The target is a LytR/AlgR family response regulator transcription factor from Flavihumibacter, possibly a single domain of it.

Target sequence: MKELVFRTAGKWELVLQEEIQYIESCNKLSKVVTVHREYLLSTPLQVLADHLPPDLFIKVHRSFIVSKLHIRGISKGSVLVADKELPISRLGRSELKQKCRMFV

Starting nanobody, numbered sequentially along the chain: QVQLVESGGGSVQAGGSLRLSCAASGKTLSTYDVGWFRQAPGKEREGVAALLWGDGETYYADSVKGRFTVSLDNAKNTVYLQMNSLKPEDTALYYCAAIKSPPFVDIYVSADIYWGQGTQVTVSA

Predicted complex (target, then binder):
């Protein structure tokens, strides 16, 4: 099980990679949505995409990174992640199709 | 790459003090964020104290502020946690961590985190 550490004002918070459902760009911040709670990071979404394990986290839209572990369904223009329907770009759809073959 | 070995744990009565040490080998800690986590039985591992590379900013969990102090001795390549006014709820396995911190990042990934094996602290009433 792989750990992440979030550096928030006043403390370090340990978060497991498997707990992250998706990450959303929000007002110049990155909102990390986990099964337990949400975290706001000042790290830009693209920087997160570059540093997170690419076999687990997929940037599907300019505003969204999704965890493969929490994908419930994929359609032409969207992905269902933990009961939330998120948009996907043409490039994001291509990357999902490549990685879906590894899961099917 | 970085190998961390904690020491200084043990049993102490409430109100007592302990000083944990974390000796590093392989790389110098002078360019790492360093600190301490702890895990009590049946609880999640939580951050206790951190000392950030660069400006030397420190962070403490609310439950330990004013009682614990984190420090780094660059000459000895050793991170310390001075624990004063110990309480039974401080009983836990304490882990040292050394973390690479790129600019603009408030997240550390597993590949950048080096953990020690842990040292037990037990505080009796």
């Amino acid at each position: 099980m792989k750990e992440l550490v979030f550096r928030t004002a006043g403390k370090w918070e340990l978060v497991l990679q498997e707990e992250i459902q998706y990450i959303e760009s929000c007002n110049k911040l990155s909102k990390v949505v986990t099964v337990h709670r949400e975290y706001l990071l000042s790290t830009p979404l693209q920087v997160l995409a570059d540093h997170l394990p690419p076999d687990l986290f997929i940037k599907v839209h300019r505003s969204f990174i999704v965890s493969k572990l929490h994908i419930r369904g994929i359609s032409k223009g969207s992905v269902l992640v933990a009961d939330k329907e998120l948009p996907i770009s043409r490039l994001g759809r291509s990357e999902l199709k490549q990685k879906c073959r590894m899961f099917v | 790459q970085v190998q961390l070995v904690e020491s200084g744990g043990g049993s102490v009565q409430a109100g007592g003090s302990l000083r944990l040490s974390c000796a590093a080998s392989g790389k110098t800690l002078s360019t790492y964020d360093v600190g301490w986590f702890r895990q009590a039985p049946g609880k999640e591992r939580e951050g206790v104290a951190a000392l950030l590379w660069g400006d030397g900013e420190t962070y403490y969990a609310d439950s330990v502020k004013g009682r614990f102090t984190v420090s780094l001795d660059n000459a000895k390549n050793t991170v310390y946690l001075q624990m004063n006014s110990l309480k039974p709820e401080d009983t836990a396995l304490y882990y040292c961590a050394a973390i690479k911190s790129p600019p603009f990042v408030d997240i550390y990934v597993s590949a950048d985190i080096y953990w020690g094996q842990g040292t037990q602290v037990t505080v009796s009433a």

All structures and changes in binding described here are computed predictions, and none has been checked by experiment.

Ile99Leu, in the nanobody's CDR3, brings a large predicted gain and becomes the baseline. Isoleucine rests against the target's Trp12, while leucine reaches both Trp12 and Val5. The two side chains are the same size, but leucine branches farther from the backbone, which probably suits this hydrophobic patch. Elsewhere in CDR3, Pro102 picks up the target's His51 and Val109 its Leu52.

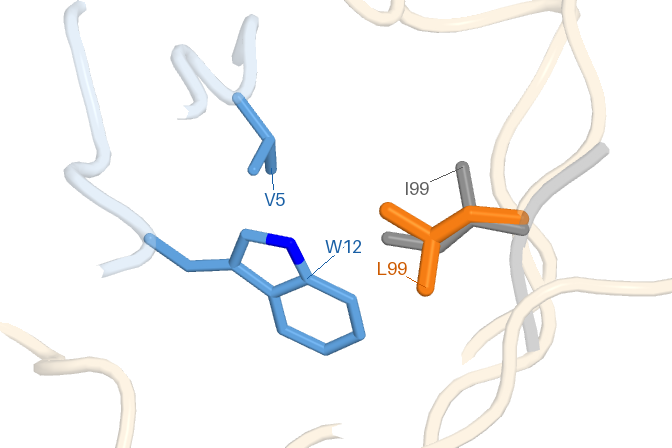
Ile99Leu beside the target's Val5 and Trp12, with the old side chain in gray, the new one in orange and target residues in blue. Dashes in these pictures mark polar contacts in a single prediction; the text goes by what most predictions agree on, which may be fewer bonds.

With Leu52Phe in CDR2, predicted affinity increases, and the mutation is kept. Both residues lie against the target's Arg7 and Trp12, but a flat aromatic ring may fit better against arginine's guanidinium group and tryptophan's indole. The binder's Asp55 also gains a salt bridge to Arg7 and its Tyr59 meets the target's Lys11, although the recent contacts of Pro102 and Val109 disappear.

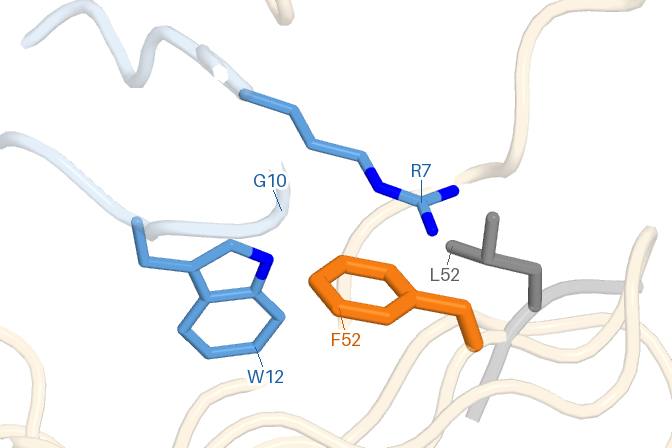
Leu52Phe with the target's Arg7, Gly10 and Trp12.

Ser110Ile, in CDR3, is predicted to bind far more weakly and is dropped. Isoleucine still touches the target's Lys2 but cannot make serine's hydrogen bond to the backbone of Glu3. The binder's Asp106 also loses a hydrogen bond from its backbone to the target's Thr43. A bulky, branched side chain here may unsettle the loop beyond the position itself.

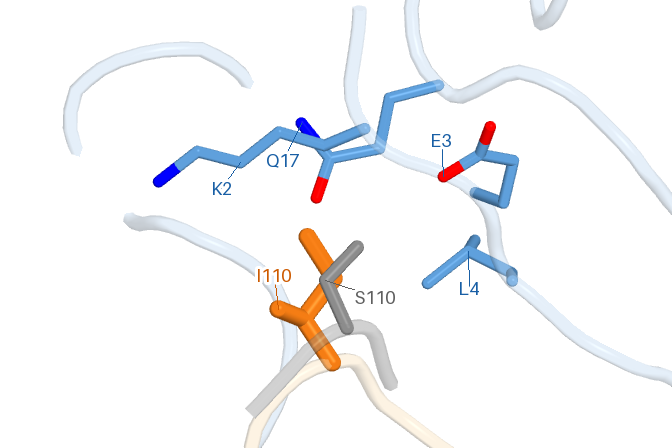
Ser110Ile with the target's Lys2, Glu3, Leu4 and Gln17.

The CDR3 pair Pro102His + Val105Ile ranks higher and becomes the baseline. Pro102 has no stable contact, whereas histidine settles against the target's His51. Val105 touches only the target's Thr43, and the longer isoleucine extends to Val47 and His51 on the neighbouring helix. Covering more of that helix plausibly explains the gain, though the two contributions cannot be separated.

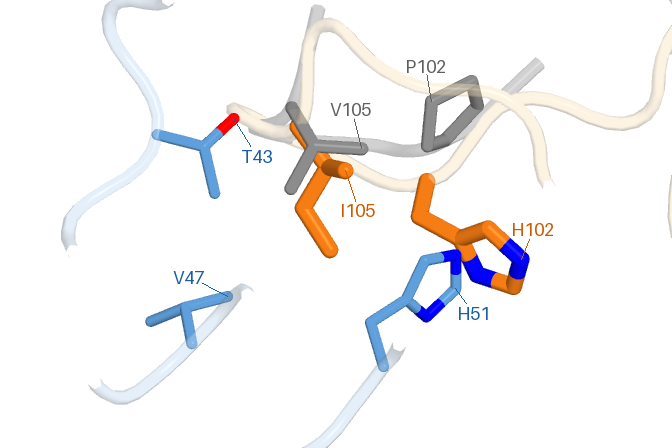
Pro102His + Val105Ile with the target's Thr43, Val47 and His51.

Glu57Ser, in CDR2, leaves predicted affinity about where it was and is not adopted. A salt bridge to the target's Arg7 becomes a hydrogen bond to the same residue. The charge appears dispensable, perhaps because the binder's Asp55 already pairs with that arginine.

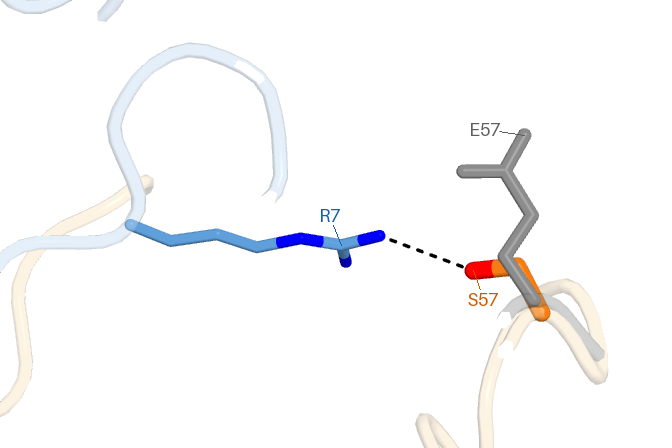
Glu57Ser with the target's Arg7.

Phe104Asn ranks level with the baseline, so phenylalanine stays. Either side chain only grazes the target's Thr43, which suggests that this CDR3 position contributes little directly.

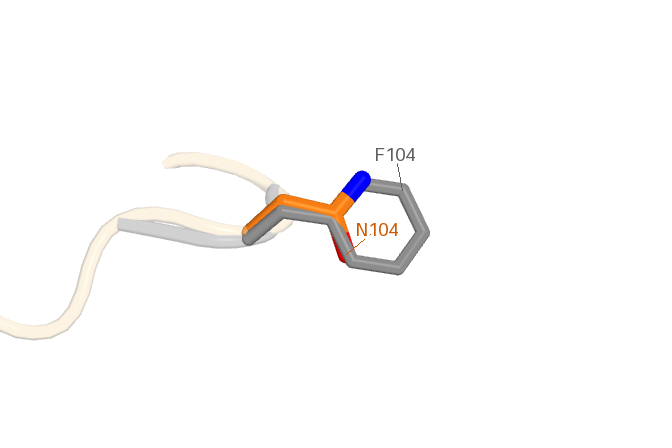
Phe104Asn, with no target residue close enough to be drawn.

Phe52Leu + Leu99Tyr + Tyr108Phe + Ser110Pro produces a large predicted loss and is discarded. The mutant cannot be placed reliably on the target, so its contacts are unknown. It reverses the favorable change at 52 and puts a much larger residue at 99, both beside the target's Trp12, while altering two CDR3 residues that lie along the target's first strand. No single mutation can be blamed.

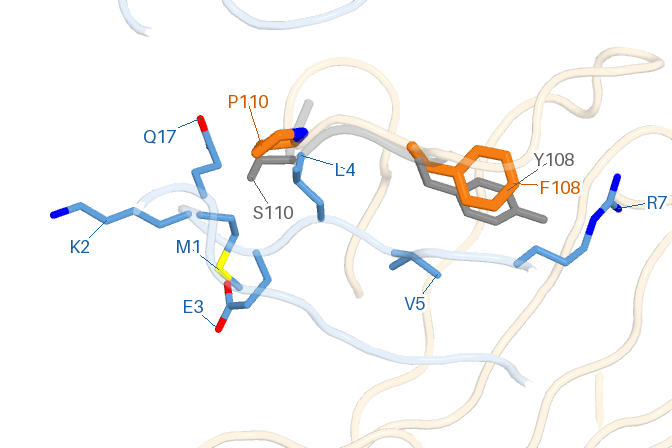
Tyr108Phe and Ser110Pro with the target's Met1 through Val5, Arg7 and Gln17.

Val34Ile + Tyr59Phe + Leu99Arg + Asp106Ile ranks far lower and is also set aside. Again, no dependable complex emerges. Arginine brings a charge to a position that faces the target's hydrophobic Val5 and Trp12, and isoleucine cannot reproduce the side-chain hydrogen bonds of Asp106 to the target's Ser42 and Thr43. Both are reasonable suspects, but neither is isolated from the milder changes in CDR1 and CDR2.

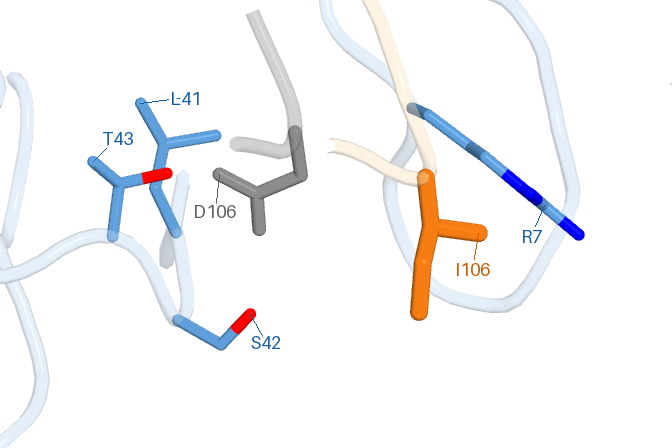
Asp106Ile laid onto the earlier design's pose, with the target's Arg7, Leu41, Ser42 and Thr43.

Ser101Pro makes no appreciable difference to predicted binding, and the baseline stands. Neither residue holds a lasting contact with the target, and CDR3 seems to tolerate proline's restricted backbone here.

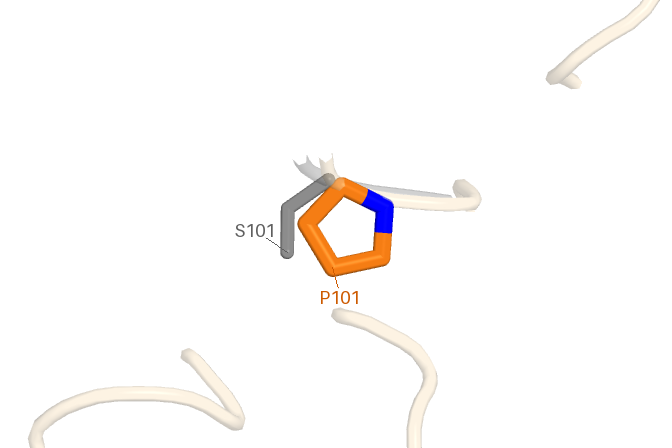
Ser101Pro, with no target residue near enough to be shown.

For Val34Ala + Gly54Leu, predicted affinity is essentially unchanged, and neither mutation is retained. Position 34 in CDR1 only brushes the target's Trp12 with either side chain. In CDR2, the added leucine finds no consistent partner, so its extra hydrophobic surface apparently goes unused.

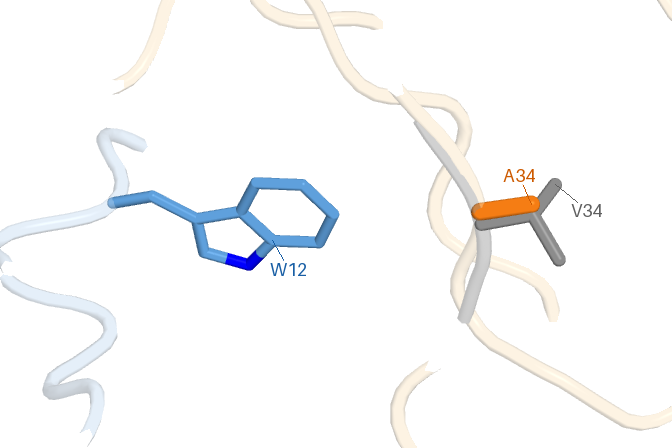
Val34Ala with the target's Trp12.

Tyr108Trp is expected to reduce affinity and is rejected. This CDR3 residue pairs with the target's Val5 through a backbone hydrogen bond and also lays its ring against it. Tryptophan preserves both interactions and adds contact with the target's Arg7, but the binder's Ile105 comes away from His51 on the helix. The larger ring may shift the loop at the expense of its fit elsewhere.

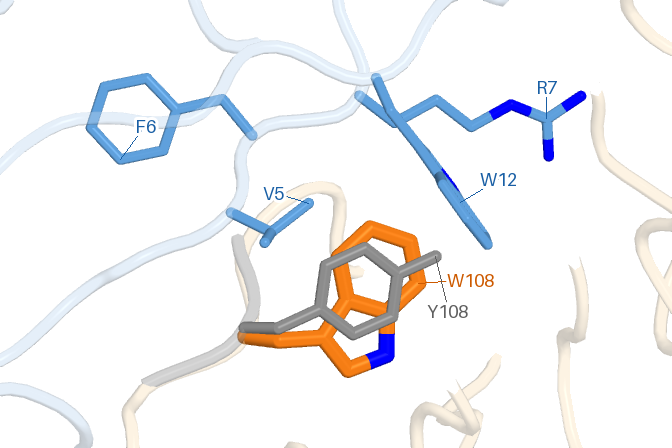
Tyr108Trp with the target's Val5, Phe6, Arg7 and Trp12.

Predicted affinity decreases with Asp106Ala, so aspartate remains in CDR3. Alanine keeps the hydrogen bonds made by its own backbone to the target's Arg7 and Thr43. It gives up the side-chain bonds to Ser42 and Thr43, along with packing against Arg7, Leu41 and Ser42. A short carboxylate is well suited to accepting hydrogen bonds from a loop's amides and hydroxyls, and losing that network is the likely cost.

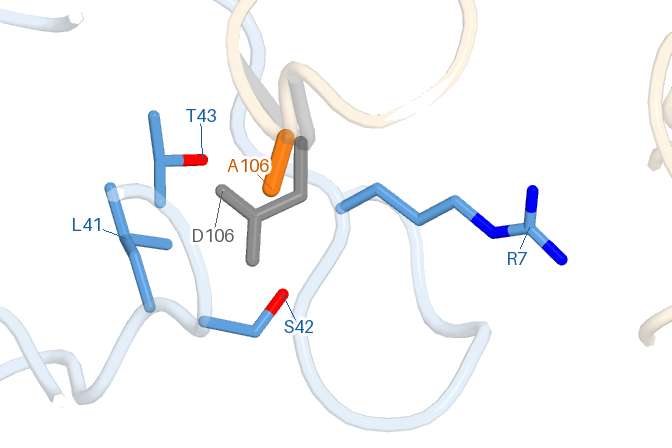
Asp106Ala with the target's Arg7, Leu41, Ser42 and Thr43.

Phe52Tyr + Ile107Lys is predicted to bind much more weakly and is not carried forward. Tyrosine keeps phenylalanine's contacts and adds a hydrogen bond to the backbone of the target's Gly10. In CDR3, Ile107 sits against the target's Phe6 and Leu48, whereas lysine leaves them for Thr43, and the binder's Asp106 and Ser110 each lose a hydrogen bond. Putting a charge at this hydrophobic anchor looks the likelier cause, although neither mutation is tested alone.

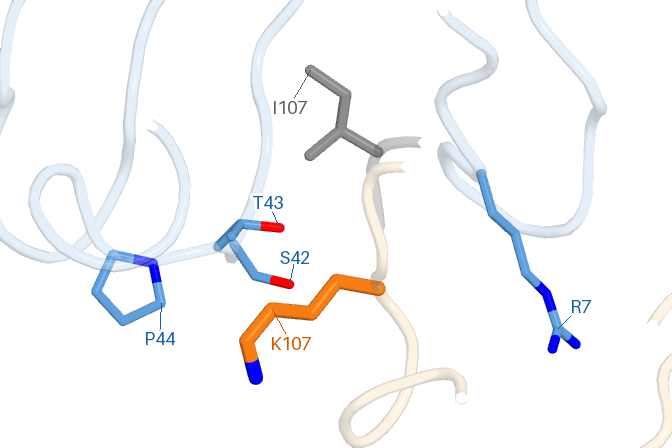
Ile107Lys with the target's Arg7, Ser42, Thr43 and Pro44, with the old binder laid onto the new pose.

Ser101Pro + Phe104Gly + Ser110Pro + Ala111Pro gives a predicted gain, and all four CDR3 mutations enter the baseline. Positions 101 and 111 still have no regular partner, and 104 remains at the fringe of the target's Thr43. Pro110 trades serine's contacts with the target's Lys2 and Glu3 for packing against Met1, while the binder's Trp115 replaces Ile113 against the target's Val5.

These contacts explain little of the gain. The prolines may help hold the loop in its bound shape, though Ser101Pro alone is neutral. Serine's hydrogen bond to Glu3 is evidently not essential in this setting, so the result for Ser110Ile may owe more to isoleucine's shape than to the missing hydroxyl.

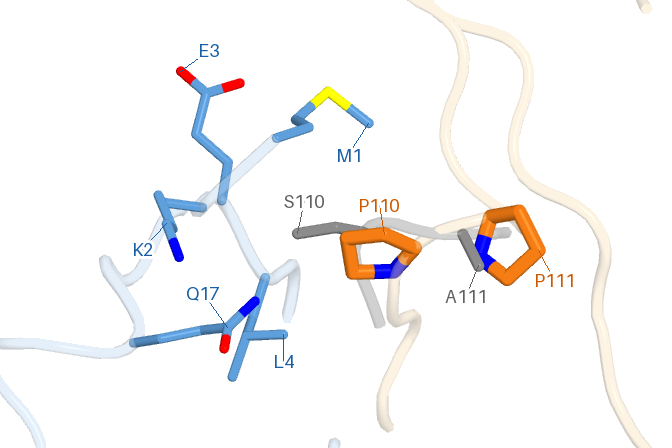
Ser110Pro and Ala111Pro with the target's Met1, Lys2, Glu3, Leu4 and Gln17.

Leu99Gly ranks lower, and leucine is retained. Without a side chain, the position loses the target's Val5 and hardly reaches Trp12. The binder's Phe37 and Tyr59 pick up contacts nearby, but these apparently do not make up for the vacated hydrophobic space, and His102 slips off the target's His51.

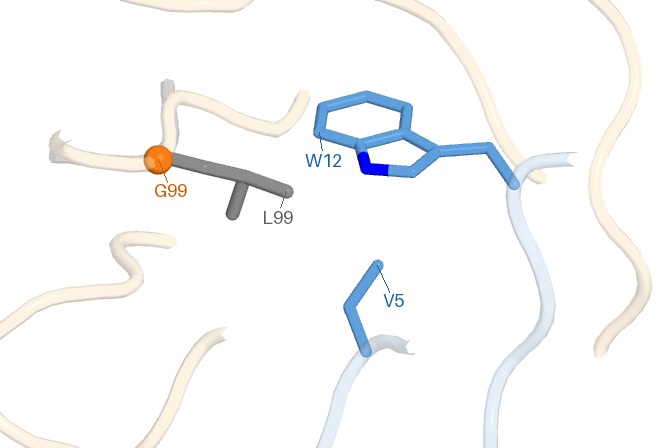
Leu99Gly with the target's Val5 and Trp12.

With Asp33Leu + Val34Leu in CDR1, predicted affinity decreases sharply, and the baseline is unchanged. Leu33 packs against the target's Trp12, which aspartate only skims, while Leu34 has no sustained contact. Farther away, the framework's Glu44 loses a salt bridge to the target's Arg37, Trp115 leaves the target's Val5, and Ile113 leaves its Leu4. The added bulk may displace the binder, but the local contacts do not account for so large a loss.

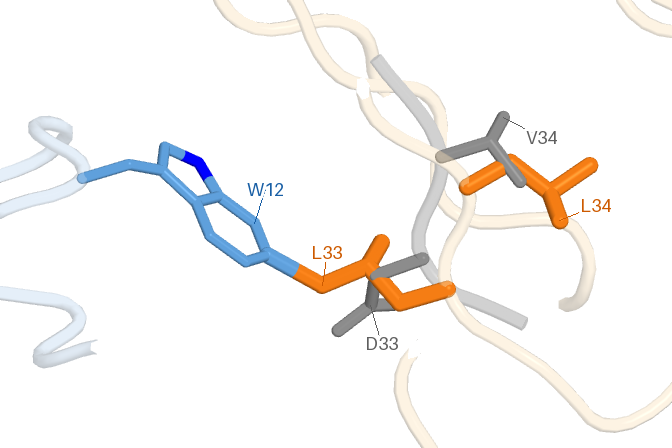
Asp33Leu + Val34Leu with the target's Trp12.

Tyr108Val brings a predicted loss and is left out. The backbone hydrogen bond to the target's Val5 survives, but side-chain packing against Val5 is lost from both this position and the binder's Trp115. Since tryptophan also ranks lower, the site seems to prefer a ring of about tyrosine's size.

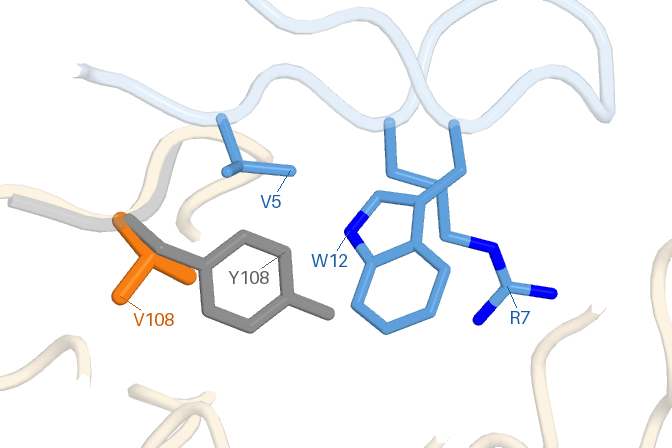
Tyr108Val with the target's Val5, Arg7 and Trp12.

The best design overall carries Leu52Phe + Ile99Leu + Ser101Pro + Pro102His + Phe104Gly + Val105Ile + Ser110Pro + Ala111Pro. It has a confidently modelled interface and is predicted to bind far more tightly than the starting nanobody.

Final sequence: QVQLVESGGGSVQAGGSLRLSCAASGKTLSTYDVGWFRQAPGKEREGVAALFWGDGETYYADSVKGRFTVSLDNAKNTVYLQMNSLKPEDTALYYCAALKPHPGIDIYVPPDIYWGQGTQVTVSA

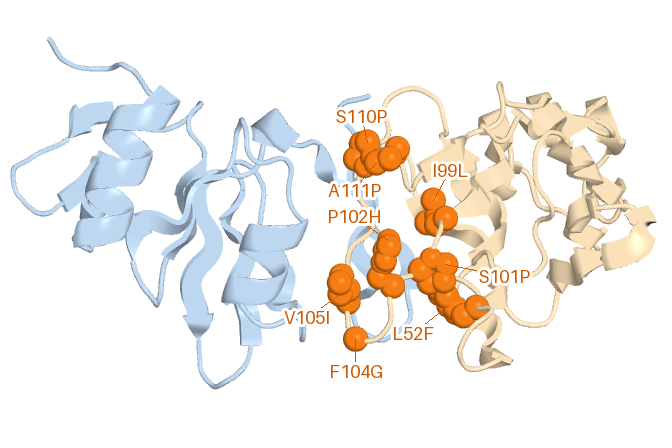
The whole final complex, with the target in pale blue, the binder in pale orange and side chains that differ from the start as orange spheres.

The predictions favor a binder that covers the target's Val5 and Trp12 with well-fitted hydrophobic side chains. Leucine at 99 and phenylalanine at 52 do this alongside the framework's Phe37 and Trp115, with Asp55 offering a negative charge to the target's Arg7.

They also favor a CDR3 that pairs its backbone with the target's first strand at positions 106 and 108. Within that stretch, the preferred side chains are aspartate at 106 for the target's Ser42 and Thr43, a hydrophobic residue at 107 for its Phe6 and Leu48, and tyrosine at 108 for its Val5. His102 and Ile105 together extend the interface onto the helix at His51, and prolines at 110 and 111 are favored as part of a combined loop change. Positions 57, 101 and 104 appear tolerant.

The predictions argue against emptying position 99, stripping the carboxylate from 106, placing tryptophan or valine at 108, or using isoleucine at 110. With less certainty, because they appear only in combinations, they also disfavor a charge at 99 or 107 and paired leucines at 33 and 34.